A tyrosine on one helix of the target, together with a nearby threonine and arginine, forms a seat for a binder side chain. The target is GDP-mannose dehydrogenase from the TACK group, possibly just one domain of it, and it also presents an open strand edge and a leucine-rich helical face.

Target sequence: MKTVVVIGLGEVGKPLYELLRASNVFSVYGYDVRGEVSPYRFEELPRGPDYLHIAYPYSEHFIESTLRYVEVLKPRRVVIHSTVVPGTTRAIYERAKLPVAYSPVRGKHPNLRRHMVF

Starting minibinder, 84 residues: QLSEKQKKLLKAMVNFYAKKSGPPPKDDDGEIKVTVIFFEDDKESTLTAIKKGGDDDWKFSIDDDDNTVSSEEAALMMYSLFLN

Structure prediction before any mutation:
């Protein structure tokens, strides 16, 4: 059974965490820096998860924070769900050197979204 | 080949991504299109999941190509990237 870690359990991450848990397809863990909403302490998170999902809000520290989670948790793949500025996902990929996916949006015009790719 | 449990999860994930994006354009022809951009092996690729109005099944494609796309291959790529 593959292991999934979701970081950031706000408006996007909490429903994602719950959906993944309810599926019974994965062994699912969640973490938020706001202790009152975090089902796990950071040290309880498995290392080497198959998927690391990032869903905390974008900030000037987003890339650095994501890379720190990657460095410590050593996931096989990363999926970014946060709304970010263009170039963010590529920058993370180039520094993390492991597969990174951005889970953007539905839309009628994917080419316009591509020019705004995060 | 996808199990029934995996098919349900895939539909839920795509619906989650569609909701995260906000409502579709009102006069869209009932088509929901969800795009995942991923980077692997020094290549940027696009996985697309498309659902037409009234249809329960999703079709998957790789890259932005508007041409015919094997839905089974796209589904396997999607599972290898973040569902499997």
């Amino acid at each position: 059974m593959k292991t999934v870690v979701v970081i950031g359990l706000g408006e996007v991450g909490k429903p994602l965490y719950e959906l993944l848990r309810a599926s019974n397809v994965f062994s699912v863990y969640g973490y938020d820096v706001r202790g009152e909403v975090s089902p796990y302490r950071f040290e309880e998170l498995p290392r080497g998860p198959d998927y690391l999902h990032i869903a905390y809000p974008y900030s000037e520290h987003f890339i650095e924070s994501t890379l720190r989670y990657v460095e410590v948790l050593k996931p096989r793949r990363v999926v970014i769900h946060s709304t970010v500025v263009p170039g963010t996902t590529r920058a993370i990929y180039e520094r993390a050197k492991l597969p990174v996916a951005y889970s953007p949006v539905r839309g009628k015009h994917p080419n316009l979204r591509r020019h705004m790719v995060f | 080949q996808l199990s029934e449990k995996q098919k349900k999860l895939l539909k839920a994930m795509v619906n989650f991504y569609a909701k995260k994006s906000g409502p579709p354009p009102k006069d869209d022809d009932g088509e929901i299109k969800v795009t995942v951009i991923f980077f692997e092996d020094d290549k940027e690729s696009t996985l697309t999941a498309i659902k037409k109005g009234g249809d329960d099944d999703w079709k998957f494609s790789i890259d932005d190509d508007d041409n015919t796309v094997s839905s089974e291959e796209a589904a396997l790529m999607m599972y290898s990237l973040f569902l499997n």

The binder's first helix lies along target Val12, Leu16 and Leu19. Its first strand pairs with target Val100 and Tyr102, placing binder Phe39 in the seat beside target Tyr93, and its second helix ends near target Tyr51 and Val79. Each step makes several swaps in the parent sequence, the best design up to that point. All structures and outcomes here are model predictions, untested by experiment.

## Step 1: Methionine in the seat

The A18I/I32F/F39M variant shows essentially unchanged predicted binding, so the parent sequence stays. Binder Met39 keeps the phenylalanine's contacts with target Thr89, Arg90 and Tyr93 and also reaches Tyr102, which suggests that the seat accepts a flexible hydrophobic group as well as a ring. Neither of the other new side chains finds a steady partner. The pose shifts, and binder Ser21 lets go of target Val105 and Arg106.

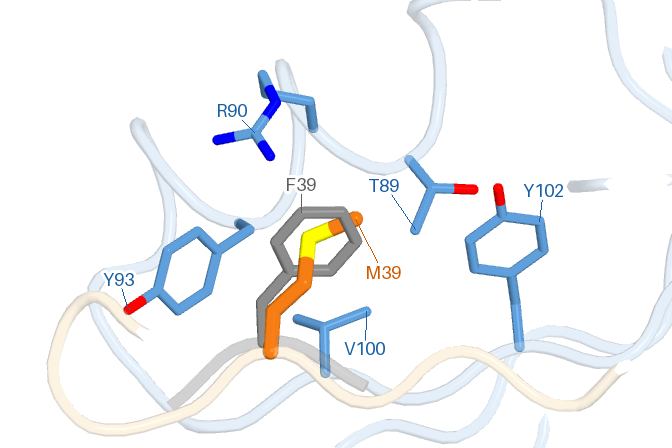
F39M, with the old side chain in gray, the new one in orange, and target Thr89, Arg90, Tyr93 and Tyr102 in blue. Each close-up shows one of several predicted models, with close polar atoms joined by dashes; some don't hold up in repeat predictions, and the text doesn't count them.

## Step 2: Polar swaps in loop and strands

Carrying P24D/I37S/E44Q, the binder is predicted to roughly match the parent sequence, which is retained. Binder Asp24 gains a salt bridge to target Arg106, while Gln44 trades the bridge to target Arg90 for hydrogen bonds to that arginine and the target's Phe118 backbone. Binder Ser37 loses the isoleucine's contact with target Val117 but still pairs with Tyr102, a bond that needs only main-chain atoms. Gains and losses may simply cancel.

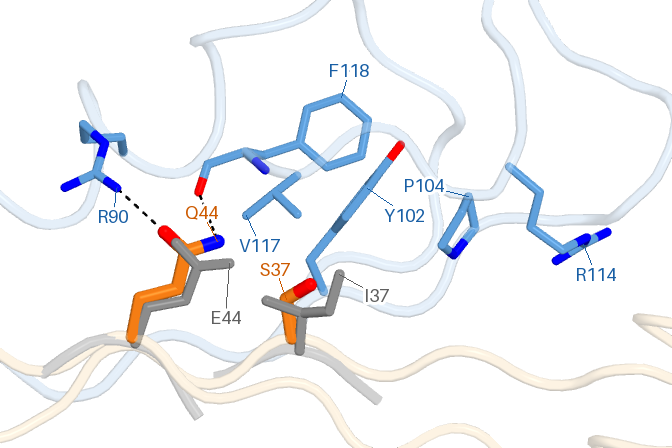
I37S and E44Q beside target Arg90, Tyr102, Val117 and Phe118.

## Step 3: Positions 18, 32 and 83

The model suggests that A18K/I32L/L83F leaves affinity about where it was, and the swaps are dropped. All three binder positions only graze the target beforehand. Afterwards Lys18 still brushes target Arg106, and Leu32 and Phe83 make no lasting contact, so there is probably little here for side-chain chemistry to act on.

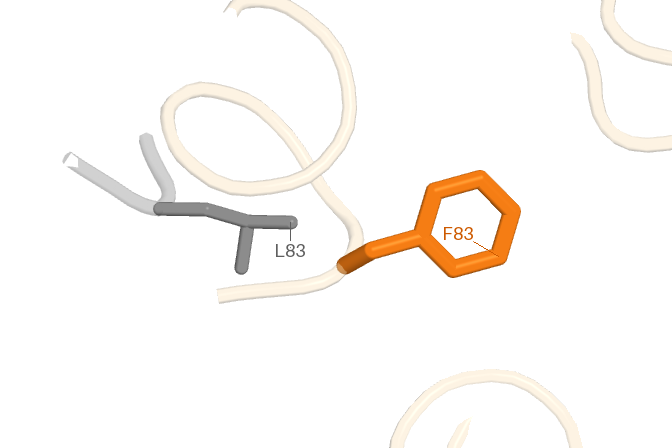
L83F, with the old binder laid onto the new pose and no target residue near enough to draw.

## Step 4: First strand and second helix

The K33R/I37T/L81A variant is computed to bind much as before and is not kept. Binder Arg33 loses the lysine's backbone bond to target Gly107 and its contact with Pro110, apparently at little net cost. Binder Thr37 preserves the pairing with target Tyr102, and Ala81, like the leucine it replaces, only skims the surface.

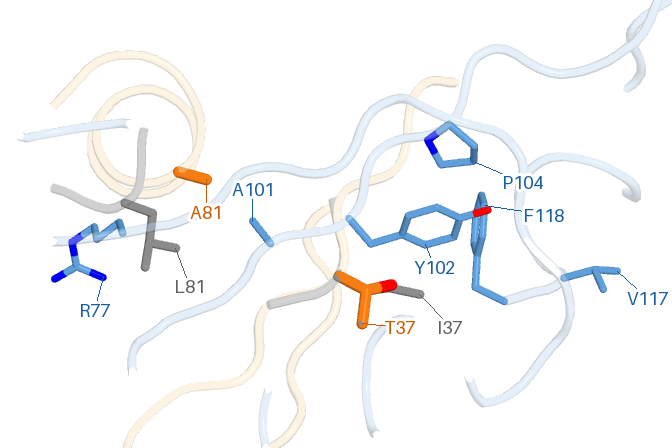
I37T and L81A near target Arg77, Ala101, Tyr102 and Val117.

## Step 5: Positions 24, 50 and 80

With P24K/I50T/S80N, predicted binding is level with the parent sequence, which stands. Binder Lys24 largely gives up the proline's packing against target Arg106, while Asn80 picks up a backbone hydrogen bond to target Tyr51. Binder position 50 has no steady contact as either residue.

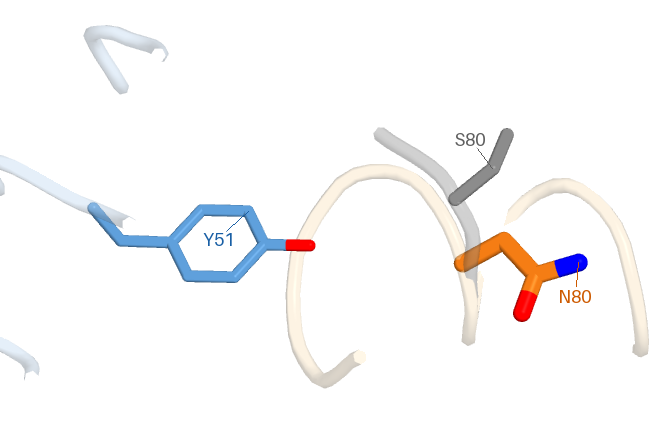
S80N next to target Tyr51.

## Step 6: Swaps on both helices

The model puts affinity lower after M13A/L81E/L83I, and the variant is set aside. It has no reliable pose, so only the old contacts can guide us. Binder Met13 lies against target Leu16 and Leu19, and alanine would remove most of that hydrophobic cover, although the new charge at binder position 81 could also contribute.

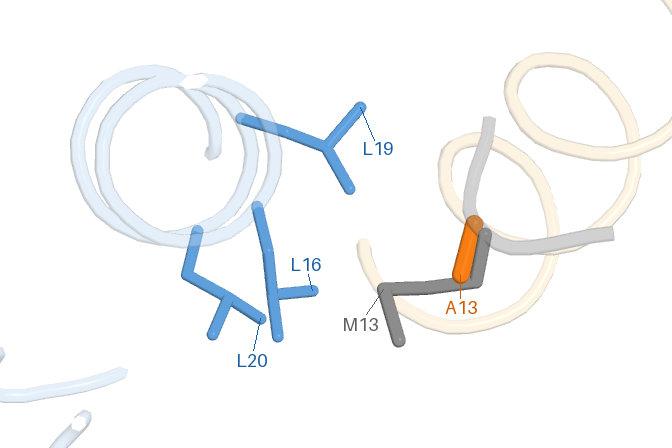
M13A laid onto the earlier design's pose, facing target Leu16, Leu19 and Leu20.

## Step 7: Positions 5, 9, 37 and 64

The K5I/L9F/I37F/D64E variant shows reduced predicted binding and is discarded. Again the model cannot place the binder with confidence. In the parent sequence, Leu9 nestles among target Ser23, Val25 and Phe26, Lys5 rests on target Val25, and Ile37 touches target Val117. Either new ring might be too bulky, but the swaps cannot be separated.

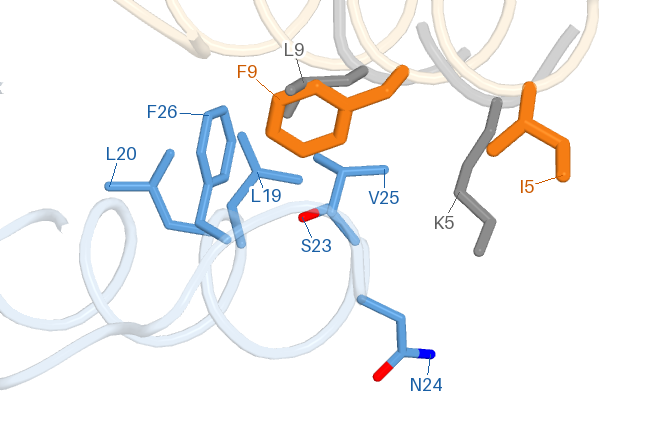
L9F and K5I near target Leu19, Ser23, Val25 and Phe26.

## Step 8: The C-terminal end

The binder carrying S80K/F82L/N84G far outperforms the parent sequence in predicted binding and takes its place. Binder Leu82 sits on target Val79 as the phenylalanine did. Lys80 gains a backbone hydrogen bond to target Tyr51, and Gly84 keeps its own bond to that tyrosine. Binder Leu81 now settles against target Ala101.

A smaller hydrophobic side chain and a flexible terminal glycine may let this helix end fit the target's sheet more closely. Still, the contact changes are modest for so large a gain, and no single swap can take the credit.

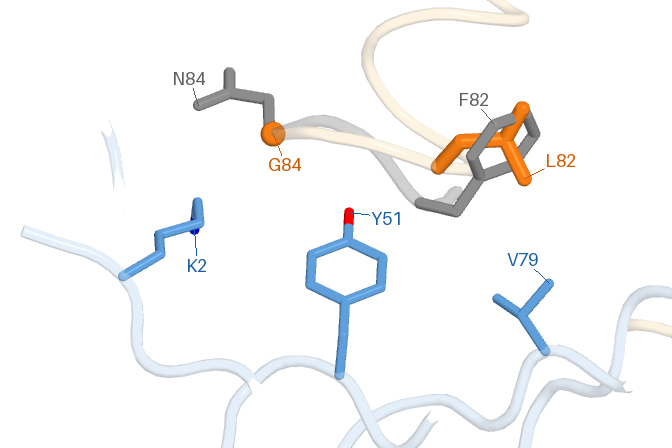
F82L and N84G with target Lys2, Tyr51 and Val79.

## Step 9: Positions 16, 24 and 38

The model suggests that F16L/P24N/F38V leaves affinity about the same, so the step 8 design remains the parent sequence. Binder Leu16 spreads over target Pro15, Leu16 and Leu19, where the ring engaged only target Leu16. Binder Val38, however, barely reaches target Ala101, and the loop after the first helix loses its backbone bonds to target Arg106, plausibly offsetting that gain.

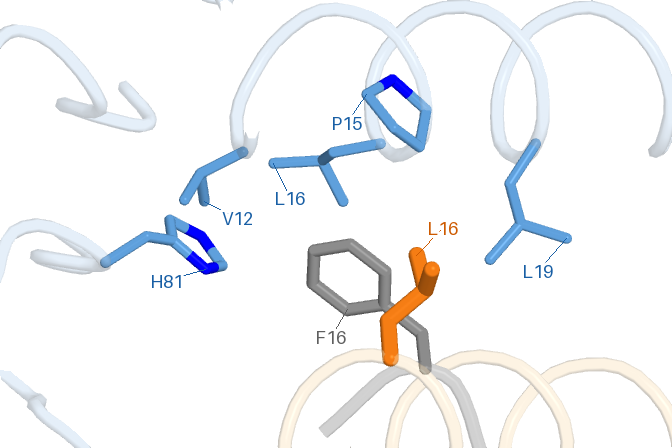
F16L against target Val12, Pro15, Leu16 and Leu19.

## Step 10: Positions 5, 9 and 37

The K5Q/L9F/I37V variant has weaker predicted binding and is not carried forward. Binder Phe9 leaves target Val25 and reaches Leu19 and Leu20 on the target helix. Binder Val37 keeps its strand pairing but loses target Pro104, and Gln5 remains marginal. New contacts also appear elsewhere, so the contacts alone do not explain the decline.

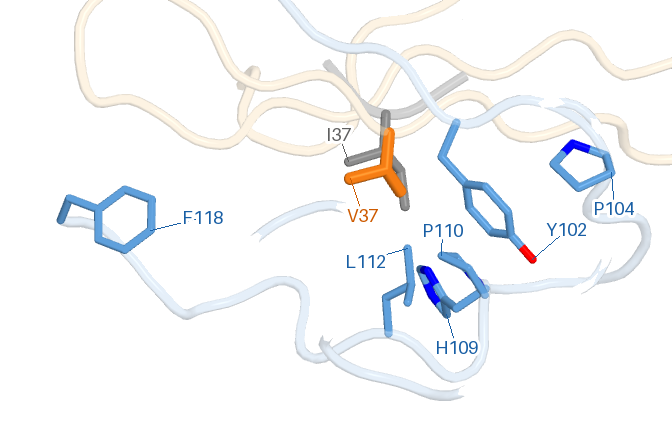
I37V beside target Tyr102, Pro104 and Phe118.

## Step 11: Positions 17, 31 and 37

With Y17F/E31N/I37T, the binder is predicted to outperform the parent sequence, and all three swaps are kept. Binder Phe17 contacts target His81 and Ser103 just as the tyrosine did, and its neighbour Phe16 gains target Leu19. Binder Thr37 holds the backbone bond to target Tyr102 without the packing on Pro104, while Asn31 has no steady partner. Removing a hydroxyl from a packed ring may make it cheaper to bury, but the contacts offer no clear explanation.

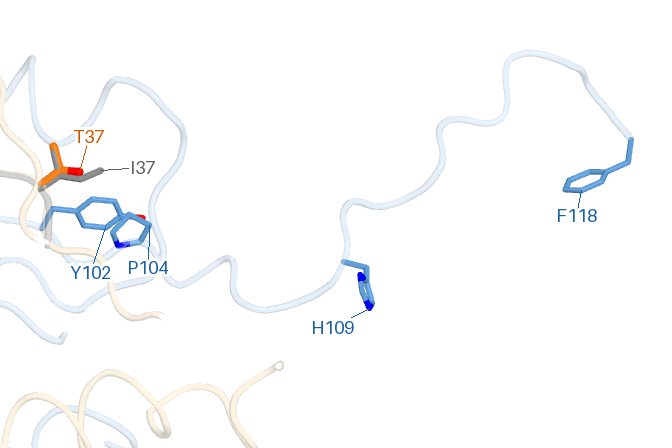
I37T beside target Tyr102, Pro104, His109 and Phe118.

## Step 12: The end of the first strand

The model leaves affinity far lower with F39E/E40F/D42V, and the parent sequence is unchanged. No trustworthy pose emerges. The swaps put a carboxylate where binder Phe39 fills the seat, and remove the salt bridge from binder Glu40 to target Arg77. They may also disturb the backbone bond from binder position 42 to target Tyr93. Reversing the order of ring and acid probably mismatches both with their surroundings.

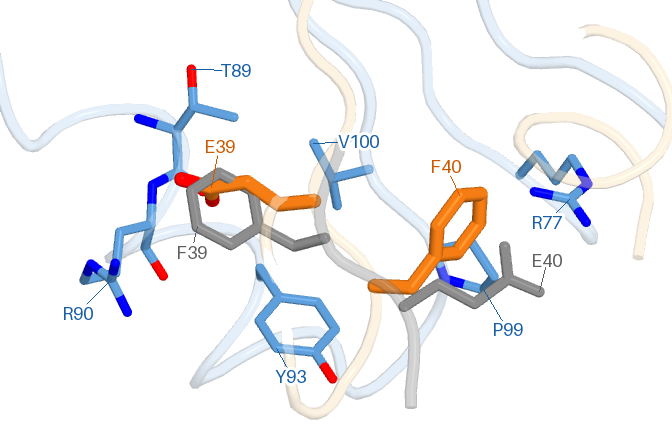
F39E and E40F laid onto the earlier design's pose, with target Arg77, Arg90, Tyr93 and Pro99.

## Step 13: Neighbouring histidines

The P25Q/V34H/T35H variant shows no real change in predicted binding and is not adopted. Binder His34 packs against target Ser103 and hydrogen bonds to it, but His35 loses the threonine's backbone bond to the same serine, which looks like an even trade. Binder Gln25 only brushes target Arg106.

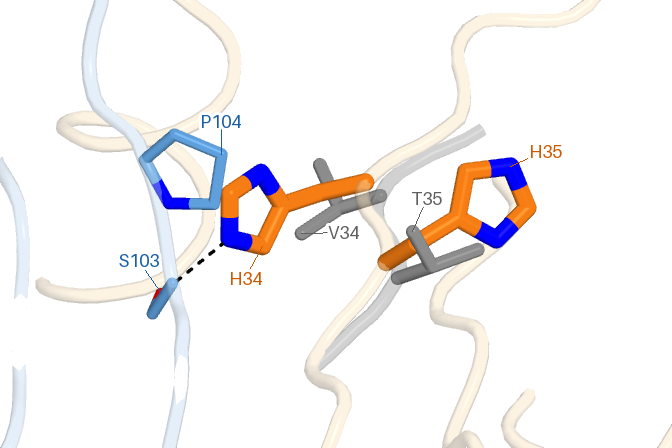
T35H and V34H by target Ser103 and Pro104.

## Step 14: Positions 9, 16 and 81

Carrying L9Y/F16L/L81V, the binder falls short of the parent sequence in predicted binding, and the swaps are dropped. Packing thins at each binder position: Tyr9 loses target Phe26, Leu16 loses target Val12 and Leu19, and Val81 scarcely reaches target Ala101. Since F16L was part of a neutral set in step 9, suspicion falls more on the other two, though the background differs.

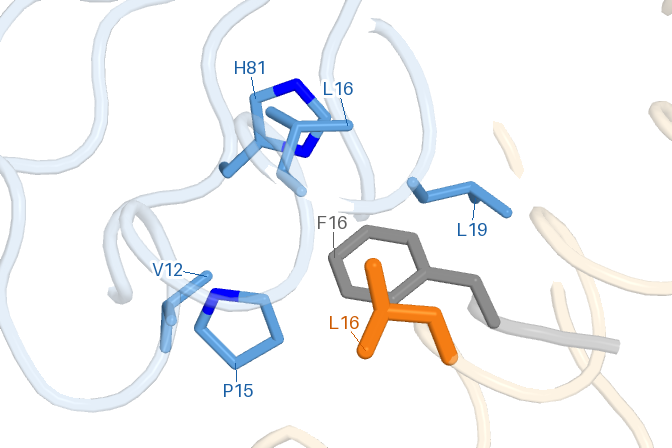
F16L with target Val12, Pro15, Leu16, Leu19 and His81.

## Step 15: Leucines along the first helix

The model suggests that M13L/F16L/K20L/E44D raises affinity, and this becomes the parent sequence. Binder Lys20 had hydrogen bonded to the target backbone at His81 and Ser103, whereas its leucine replacement packs against target Pro15 and Val105. Binder Leu16 covers target Pro15 and Leu19, and binder Phe17 gains target Leu16 and Val105, although Leu13 makes lighter contact than the methionine. Binder Asp44 keeps the salt bridge to target Arg90.

A continuous nonpolar helix face plausibly suits this greasy patch better than one interrupted by a charge. F16L has now appeared in neutral, worse and better variants, so its own contribution is unclear.

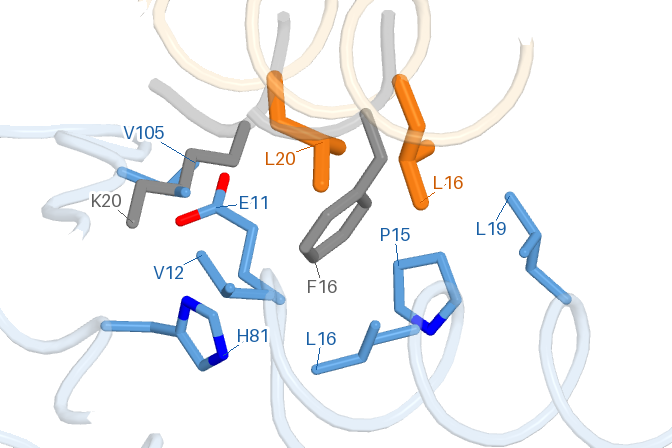
K20L and F16L among target Pro15, Leu19, His81 and Val105.

## Step 16: Charges at 5, 39 and 82

The K5E/F39R/L82K variant shows greatly reduced predicted binding and is rejected. Binder Arg39 keeps the backbone pairing and the contact with target Tyr93, but brings its positive charge close to target Arg90. Binder Lys82 abandons target Val79 and His53 for a hydrogen bond to Ser103, and Glu5 slips off target Val25. Repulsion and lost hydrophobic packing probably act together.

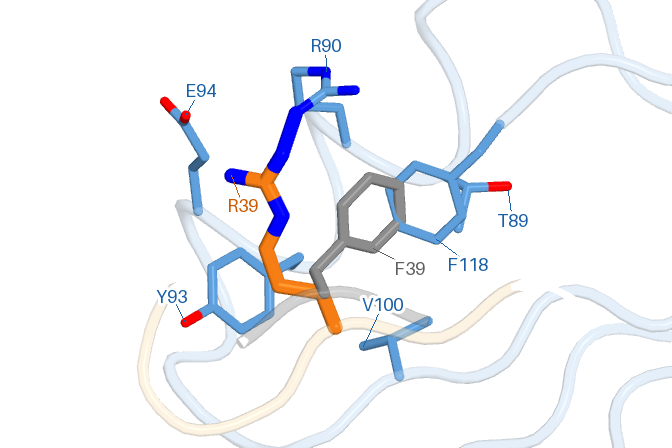
F39R with target Thr89, Arg90, Tyr93 and Val100.

## The resulting design

The best design overall comes from step 15 and combines S80K/F82L/N84G, Y17F/E31N/I37T and M13L/F16L/K20L/E44D. It is predicted to bind far better than the starting binder, with a confidently modelled interface.

Final sequence: QLSEKQKKLLKALVNLFAKLSGPPPKDDDGNIKVTVTFFEDDKDSTLTAIKKGGDDDWKFSIDDDDNTVSSEEAALMMYKLLLG

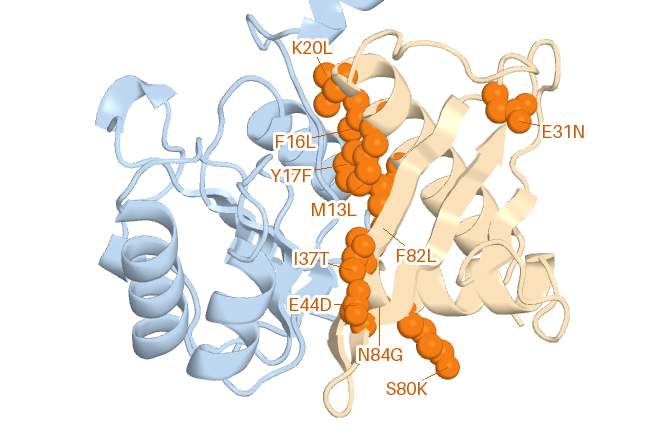
The whole final complex, with the target pale blue, the binder pale orange, and side chains that differ from the start as orange spheres.

## What this target wants

The predictions favor a nonpolar face on the binder's first helix, with Leu9 against target Ser23 and Phe26, and binder Leu16, Phe17 and Leu20 over target Pro15, Leu16, Leu19 and Val105. Along the first strand, they favor backbone pairing from binder positions 37 and 39 to target Tyr102 and Val100. A small polar residue suffices at 37, while 39 calls for a sizeable hydrophobic group, phenylalanine or perhaps methionine, beside target Tyr93. An acid at binder position 44 pairs with target Arg90, though glutamine appears tolerated. At the binder's C terminus, the favored arrangement has Leu82 on target Val79, with backbone bonds to target Tyr51 and His53.

The predictions argue most strongly against charge at binder positions 39 and 82, and also against aromatic rings at 9 or alanine at 13. Each of those swaps came with others, so these cautions remain inferences.